How can a small antibody domain hold on to a surface where greasy and charged groups lie side by side? This site, on a ferric uptake regulator family protein from Bacillota, offers a leucine and two tyrosines among hydroxyl groups and charges of both signs. A binder has to cover the nonpolar parts while finding partners for the polar groups it takes out of water.

The target sequence: MQARRTSKKRSAIYEALCNTTAHPSAEQIYTQLKPEIPDLSLGTVYRNLNVLMQDGLIITVGHVNGEERYDANTSDHSHFVCTKCGRVDDVFLDLSIDKRYPNVEELTGGTVKGHSLSYFGLCKNCCE

The starting nanobody: QVQLQESGGGLVQAGGSLRLSCVASGRPISSLANVWFRQAPGKERKFVAAIDGEDTDYAESVKGRFTISRDNAKNTVHLQMNSLKPEDTAVYYCHSFDESENESYWGKGTQVTVSS

Computed backbone of the complex, before any changes:
């Protein structure tokens, strides 16, 4: 039996995400870590990001310009995504003012276990 | 400048096999990291397999059933898919990453449908 070990590669990927607010893609994480971990492959990065998400340690921002972006801040917050340059900013809203949104459970018949919110547009530099 | 074209998808019965191909142009495939993703209807794109140099890696759900390989002479990446299951039904995308240029490329996808 192979227990889920504390992978040096998975720990390095997680720490890279914890130490940035750039919301990097898998390829950006790979490029950053490859010099320090020469046997790191891109496939290993993708696999470990999936493990980290399944374990609740990171979240996805979603696809930005065709690439999945990741965030180690799992607190309740939102993102602003520039659809031109791909910049992703954290947005910390007081959600108490959003109490009028529709009842998702009534509309779907399901049970709500969470939500996510992203805003899409042009950052200051791209909207000039 | 790198263009990717997938082929080899189709309809197959559960337990069957398919071989996907991704032909690259513009750069030698040997200079790229190559990844297969798949996307089931209404779902996010998910990692399937990767090859970079001689290193390969697989999603747990396909390990032992799928094999990624390269044919450098034909500038082609292959995904051999054996013991196919209905849950393998998806559009399969070829993806290449050029580390030296920090550039990503995507193919348009090929449909794989596994009937029970």
């Amino acid at each position: 039996m192979q227990a889920r070990r504390t992978s040096k590669k998975r720990s390095a990927i997680y720490e890279a995400l914890c130490n940035t607010t750039a919301h990097p893609s898998a390829e950006q994480i790979y490029t950053q870590l490859k010099p320090e971990i020469p046997d790191l492959s891109l496939g290993t990065v993708y696999r470990n990001l999936n493990v980290l998400m399944q374990d609740g340690l990171i979240i996805t921002v979603g696809h930005v310009n065709g690439e999945e972006r990741y965030d180690a801040n799992t607190s309740d917050h939102s993102h602003f995504v520039c659809t031109k340059c791909g910049r992703v900013d954290d947005v910390f809203l007081d959600l108490s003012i959003d109490k009028r949104y529709p009842n998702v459970e009534e509309l779907t018949g399901g049970t709500v276990k969470g939500h996510s919110l992203s805003y899409f547009g042009l950052c200051k530099n791209c909207c000039e | 400048q790198v263009q990717l074209q997938e082929s080899g998808g189709g309809l197959v019965q559960a337990g069957g096999s398919l071989r996907l191909s991704c032909v690259a142009s513009g750069r030698p495939i040997s200079s790229l990291a190559n990844v297969w993703f798949r996307q089931a209807p209404g779902k996010e794109r998910k990692f399937v397999a990767a090859i970079d140099g001689e290193d390969t890696d697989y999603a747990e759900s396909v390990k032992g059933r799928f094999t990624i390989s390269r044919d450098n002479a034909k500038n082609t990446v292959h995904l051999q898919m054996n013991s196919l299951k209905p849950e393998d039904t998806a559009v399969y995308y070829c993806h290449s990453f050029d580390e030296s240029e920090n550039e990503s490329y995507w193919g348009k996808g090929t449909q794989v449908t596994v009937s029970s």

All structures and binding changes here are computed predictions, not measurements. Residues are numbered sequentially along each chain, without an antibody scheme.

At the start, the binder's Ala33, Val35 and Phe97 gather around target Leu42, while its framework Phe37 and Phe47 cover target Tyr46. In the CDR2 loop, Asp52 hydrogen-bonds to target Tyr30, and Asp57 forms a salt bridge with target Arg47. This design is the first running best, and every replacement is made in the binder.

What happens if we change Ala50 to Val and Tyr58 to Thr? Predicted binding is reduced, and the starting design stays. In CDR2, Ala50 only grazes target Gly43, as Tyr58 does target Arg47. The variant cannot be placed reliably on the target, and such faint contacts do little to explain the loss.

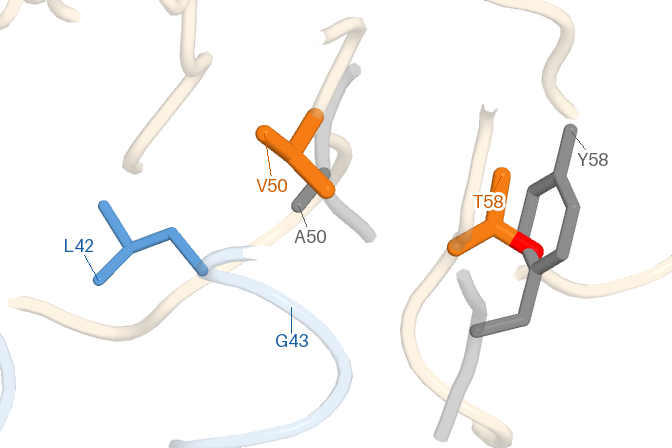
Ala50 to Val and Tyr58 to Thr with target Leu42 and Gly43, showing old side chains in gray, new ones in orange and target residues in blue. The close-ups each come from a single predicted structure, whose polar contacts are dashed; the text follows the consensus of the predictions, so the two can differ.

How about Asp55 to Val in CDR2, with Glu99 to Ala in CDR3? Predicted binding is improved, and both enter the running best. Asp55 lies at the fringe of target Asp39 and Ser41, whereas valine packs against that serine. Alanine gives up most of the glutamate's contact with target Tyr30, but binder Asp52 gains packing on target Ser41 and a hydrogen bond to the backbone of target Leu42. Removing a negative charge near a target aspartate may let CDR2 settle closer, though neither replacement can be credited alone.

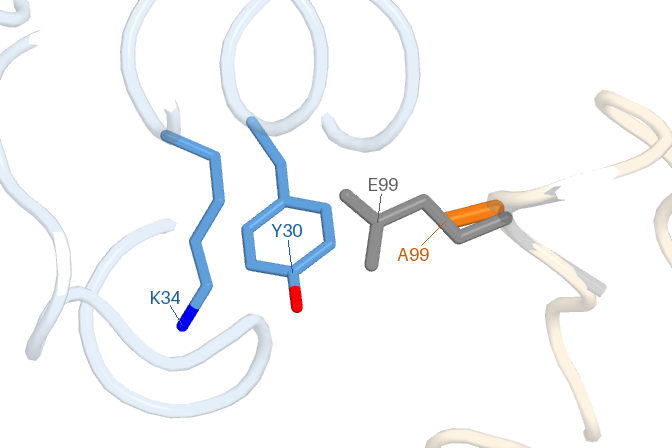
Glu99 to Ala, with target Tyr30 and Lys34.

What follows from Asp52 to Asn and Ala99 to Met? The design is much less likely to bind, by the model, and is set aside. Asp52 hydrogen-bonds to the target's Tyr30 and Leu42 backbone, and a neutral amide may accept those bonds less strongly than a carboxylate. Methionine also adds bulk near that tyrosine. With no dependable structure for the variant, both explanations are inferences.

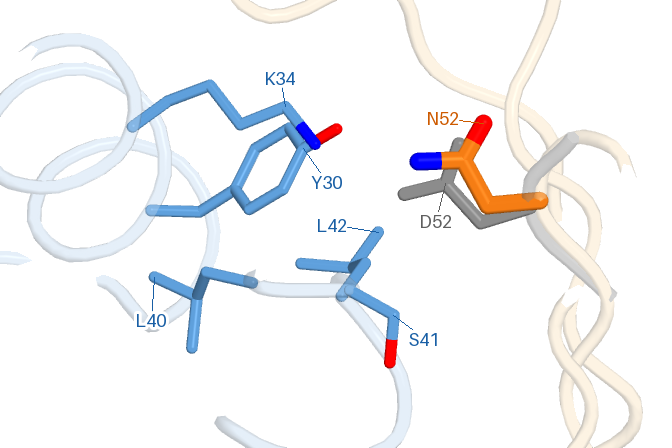
Asp52 to Asn, overlaid on the earlier pose, with target Tyr30, Lys34, Ser41 and Leu42.

Within CDR3, what do Phe97 to Met and Ser104 to His do? They are predicted to impair binding severely, and neither is kept. The Phe97 ring rests against target Glu27, Tyr30 and Leu42, while Ser104 just reaches target Glu27 and Glu67. The new arrangement is uncertain, so we cannot tell whether losing one ring or adding another matters more.

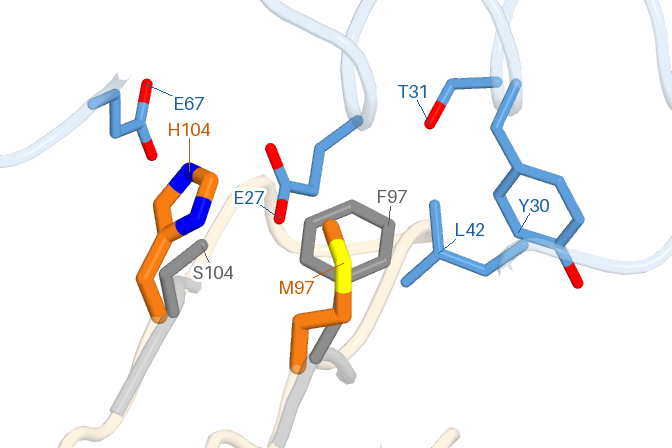
Phe97 to Met and Ser104 to His, overlaid on the earlier pose, with target Glu27, Tyr30, Leu42 and Glu67.

How does a trial of Val55 to Leu, Asn102 to Tyr and Ser104 to Asp fare? It gives a poorer predicted binder, so the running best stands. Leucine extends valine's packing from target Ser41 to Asp39. Where Asn102 only brushes target Thr31, tyrosine hydrogen-bonds to target Ser25 and lies against Glu27 and Gln28. But Asp104 puts a negative charge beside target Glu27 and Glu67, and binder Asp57 loses a hydrogen bond to target Ser41. Those costs plausibly outweigh the added packing.

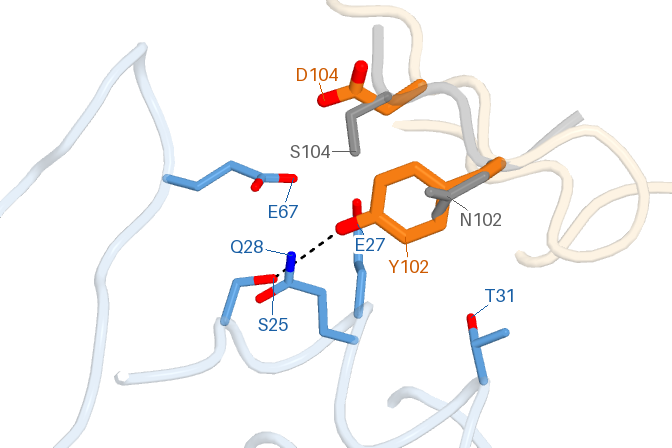
Asn102 to Tyr and Ser104 to Asp, with target Ser25, Glu27, Gln28 and Glu67.

What of Ser104 to Arg, together with Asp52 to Phe? The pair is strongly disfavored by the calculation and is dropped. Arginine could in principle pair with the target glutamates near Ser104, but no trustworthy complex emerges to show it. Phenylalanine cannot make either of Asp52's hydrogen bonds, which may be the larger effect.

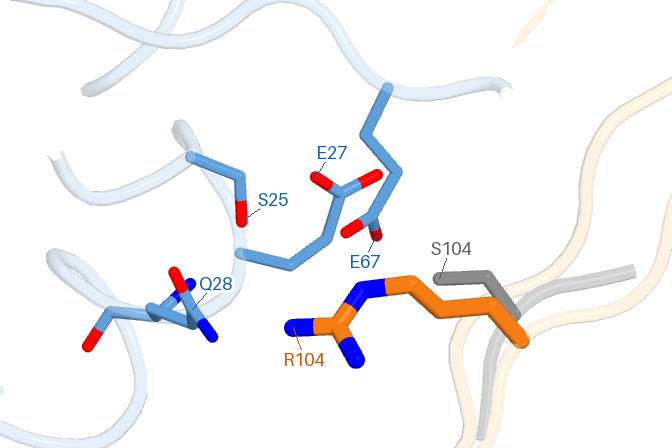
Ser104 to Arg, with target Ser25, Glu27, Gln28 and Glu67.

Where do Asp57 to Tyr and Asn102 to Gly lead? Predicted binding falls sharply, and both are discarded. Besides its salt bridge to target Arg47, Asp57 hydrogen-bonds to target Ser41 and to both the side chain and backbone of Thr44. The variant's placement is unresolved, but a large neutral ring seems unlikely to reproduce that network. Glycine may also loosen CDR3, although Asn102 has little target contact to lose.

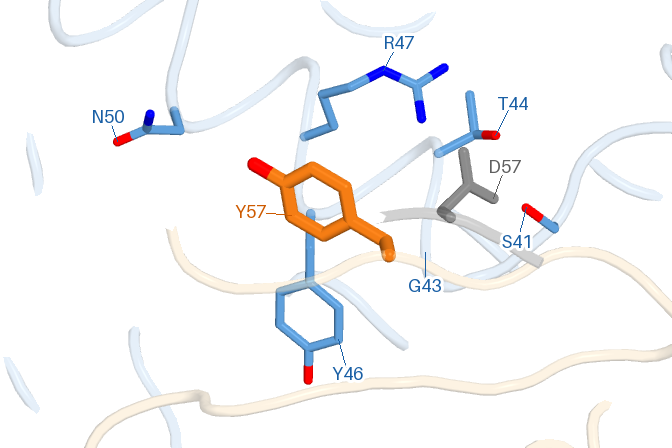
Asp57 to Tyr, with target Ser41, Gly43, Thr44 and Arg47.

What would you expect from Asp52 to Thr and Tyr58 to Phe? This is a far poorer predicted binder, with no reliable bound structure, and it goes no further. Tyr58, at the edge of target Arg47, loses only a hydroxyl. Suspicion therefore falls more on threonine, which lacks the charge and reach that Asp52 brings to target Tyr30 and the Leu42 backbone.

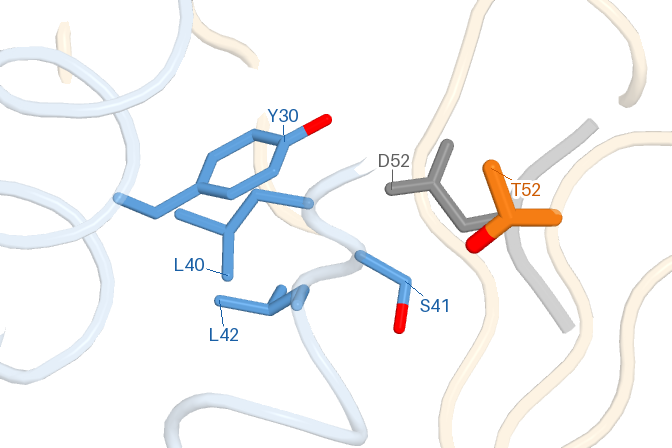
Asp52 to Thr, overlaid on the earlier pose, with target Tyr30, Ser41 and Leu42.

And Phe97 to Tyr with Ala99 to Glu? Predicted binding is greatly reduced, leaving the running best as it is. Both positions face target Tyr30, and both become more polar. Yet tyrosine preserves the ring, and Glu99 packs on that same target residue in the starting design. The old contacts do not explain so large a loss, and the new ones cannot be established.

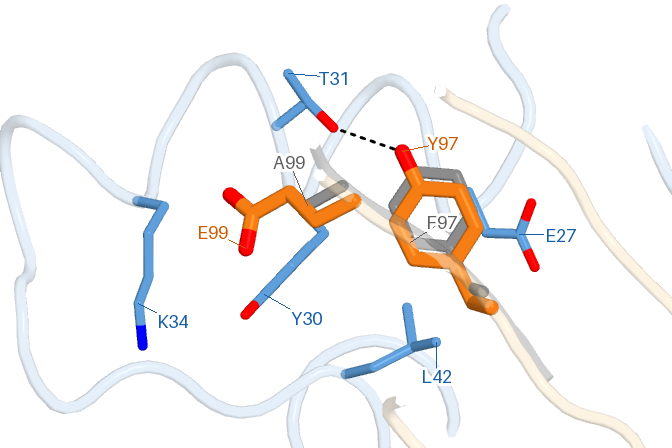
Phe97 to Tyr and Ala99 to Glu, with target Glu27, Tyr30, Lys34 and Leu42.

How does the interface take Val55 to Tyr and Ser104 to Leu? By the model, binding becomes far less likely, so neither carries forward. Val55 sits against target Ser41, and Ser104 near two target glutamates. Tyrosine may be too bulky, and leucine offers those acids no hydrogen bond, but there is no convincing complex in which to check either idea.

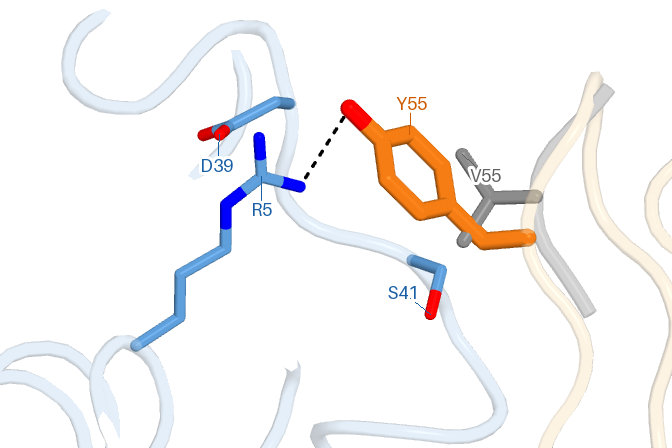
Val55 to Tyr, with target Arg5, Asp39 and Ser41.

What comes of Asp52 to Glu and Phe97 to Tyr? The calculation favors this pair, which makes the new running best. Glutamate keeps aspartate's hydrogen bonds and its packing on target Ser41. One carbon longer, it also leans on target Tyr30 and forms a salt bridge with target Lys34. Tyr97 retains the ring's contacts and adds a hydrogen bond to target Thr31, while binder Val35 loses its packing on target Leu42. Either replacement may contribute, but Tyr97 is evidently tolerable in this company.

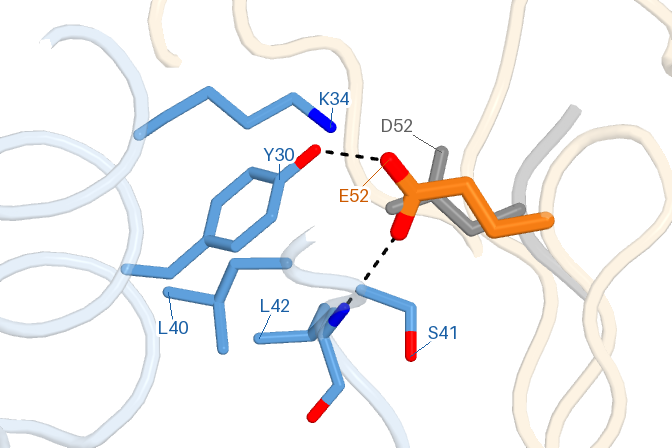
Asp52 to Glu, with target Tyr30, Lys34, Ser41 and Leu42.

From here, what do Ala50 to Leu, Asp57 to Gln and Tyr97 to Asn bring? They bring a steep reduction in predicted binding and are left behind. The model finds no settled arrangement, so we reason from the old one. Glutamine cannot form the salt bridge to target Arg47, asparagine removes the ring beside target Tyr30 and Leu42, and leucine may crowd target Gly43.

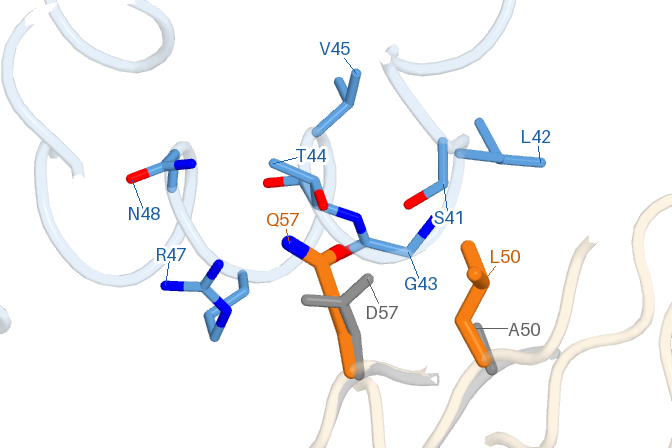
Asp57 to Gln and Ala50 to Leu, overlaid on the earlier pose, with target Ser41, Gly43, Thr44 and Arg47.

What if we change Glu52 to Tyr, Asp57 to Glu and Ser104 to Phe? The calculation heavily disfavors the variant, whose position on the target is unclear, and the running best holds. Tyrosine removes the charge that pairs with target Lys34, and phenylalanine removes the hydroxyl through which Ser104 now bonds to target Glu27. Glu57 stays acidic but may be too long for the network around target Thr44.

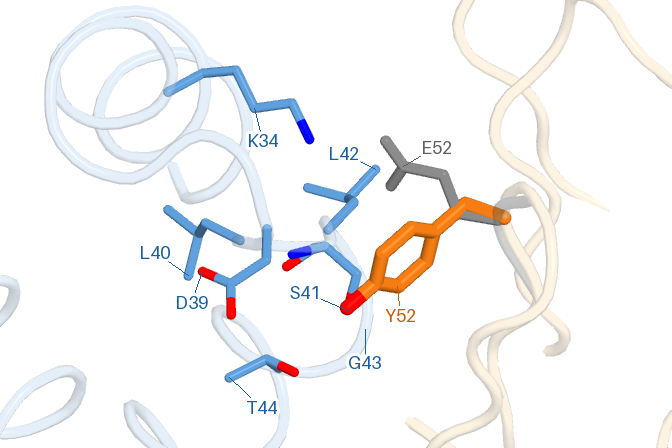
Glu52 to Tyr, overlaid on the earlier pose, with target Lys34, Ser41 and Leu42.

How do Val55 to His, Tyr58 to Gln and Tyr97 to Met compare? Predicted binding is essentially unchanged, and the running best is retained. His55 trades valine's packing for a light touch on target Asp39 and Ser41, and Gln58 makes no lasting contact. Met97 loses the bond to target Thr31 but still covers target Glu27, Tyr30 and Leu42, and binder Val35 returns to that leucine. A ring at 97 thus seems dispensable here, suggesting that the earlier loss with Met97 owes something to His104 or to the different background.

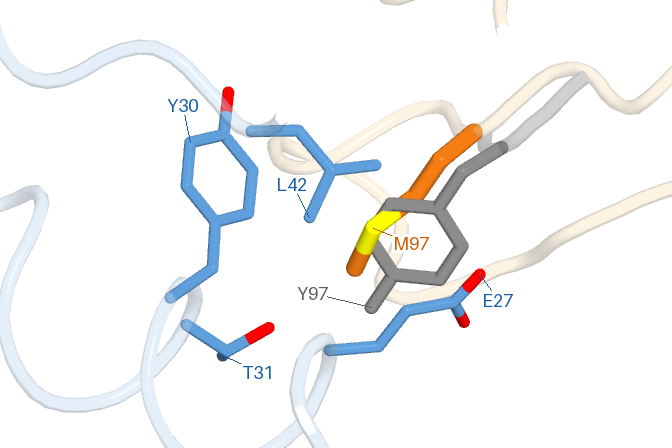
Tyr97 to Met, with target Glu27, Tyr30, Thr31 and Leu42.

What is the effect of Ala33 to Pro, Glu54 to Asp and Tyr97 to Phe? The result is a better predicted binder and becomes the running best. In CDR1, proline meets target Leu42 as alanine does, and may stiffen the loop. Position 54 has no steady target contact before or after. Phe97 keeps the ring's packing without the bond to target Thr31, and binder Val35 regains target Leu42. A snugger fit around that leucine is plausible, though the trial isolates no single cause.

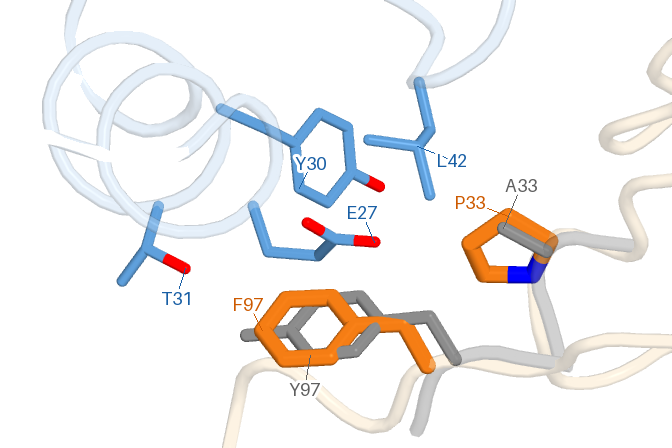
Tyr97 to Phe and Ala33 to Pro, with target Glu27, Tyr30, Thr31 and Leu42.

What do we get from Glu52 to Asp, Asp57 to Glu and Ala99 to Tyr? These are predicted to impair binding greatly and are not adopted. Asp52 still packs on target Ser41 but loses the links to target Tyr30, Lys34 and the Leu42 backbone. Glu57 keeps its bonds to the side chains of target Arg47 and Thr44, yet loses those to Ser41 and the Thr44 backbone. Tyr99 spreads beyond target Tyr30 to Thr31, Lys34 and Pro35, and binder Ser104 gains a hydrogen bond to target Glu27. Apparently these gains cannot make up for acids of less suitable length.

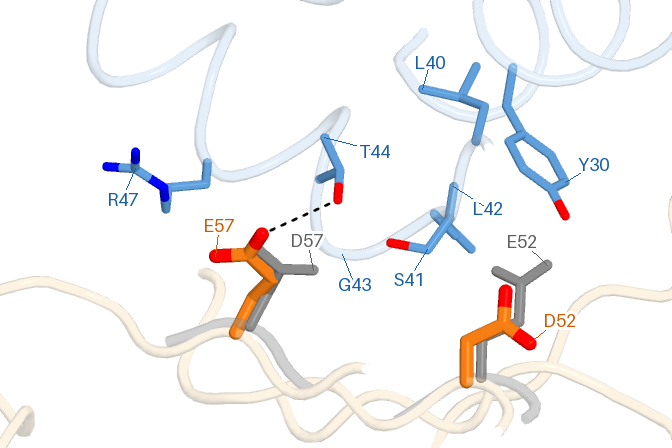
Asp57 to Glu and Glu52 to Asp, with target Tyr30, Ser41, Leu42, Thr44 and Arg47.

The best design overall therefore differs from the start by Ala33 to Pro, Asp52 to Glu, Glu54 to Asp, Asp55 to Val and Glu99 to Ala. It is a far better predicted binder than the starting nanobody, with moderate confidence in its modelled interface.

Its sequence: QVQLQESGGGLVQAGGSLRLSCVASGRPISSLPNVWFRQAPGKERKFVAAIEGDVTDYAESVKGRFTISRDNAKNTVHLQMNSLKPEDTAVYYCHSFDASENESYWGKGTQVTVSS

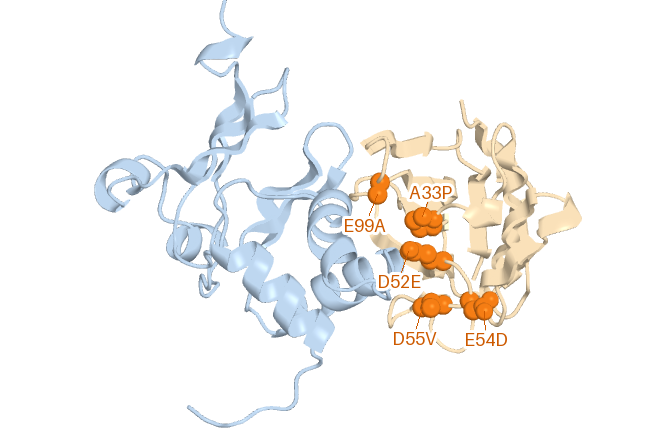
The final complex, with the target in pale blue, the binder in pale orange and side chains that differ from the start as orange spheres.

So what does this target want? The predictions favor two precisely placed acids in CDR2: glutamate at 52, reaching target Tyr30, Lys34 and the Leu42 backbone, and aspartate at 57, engaging target Ser41, Thr44 and Arg47. They favor nonpolar cover for target Leu42 from binder Pro33, Val35 and Phe97, with tyrosine or methionine workable at 97 in some combinations. The binder's Phe37 and Phe47 on target Tyr46, and its Glu44, Arg45 and His95 hydrogen-bonding to target His63, Gly66 and Glu27 respectively, complete the interface, though no trial varies them.

At the rim, the favored design has compact side chains: Ala50, Val55, Ala99 and Ser104. Because replacements always come in groups, the warnings are inferences, but the predictions argue against removing either central acid, lengthening the one at 57, placing negative charge beside the target's own acids, or putting bulk at 104.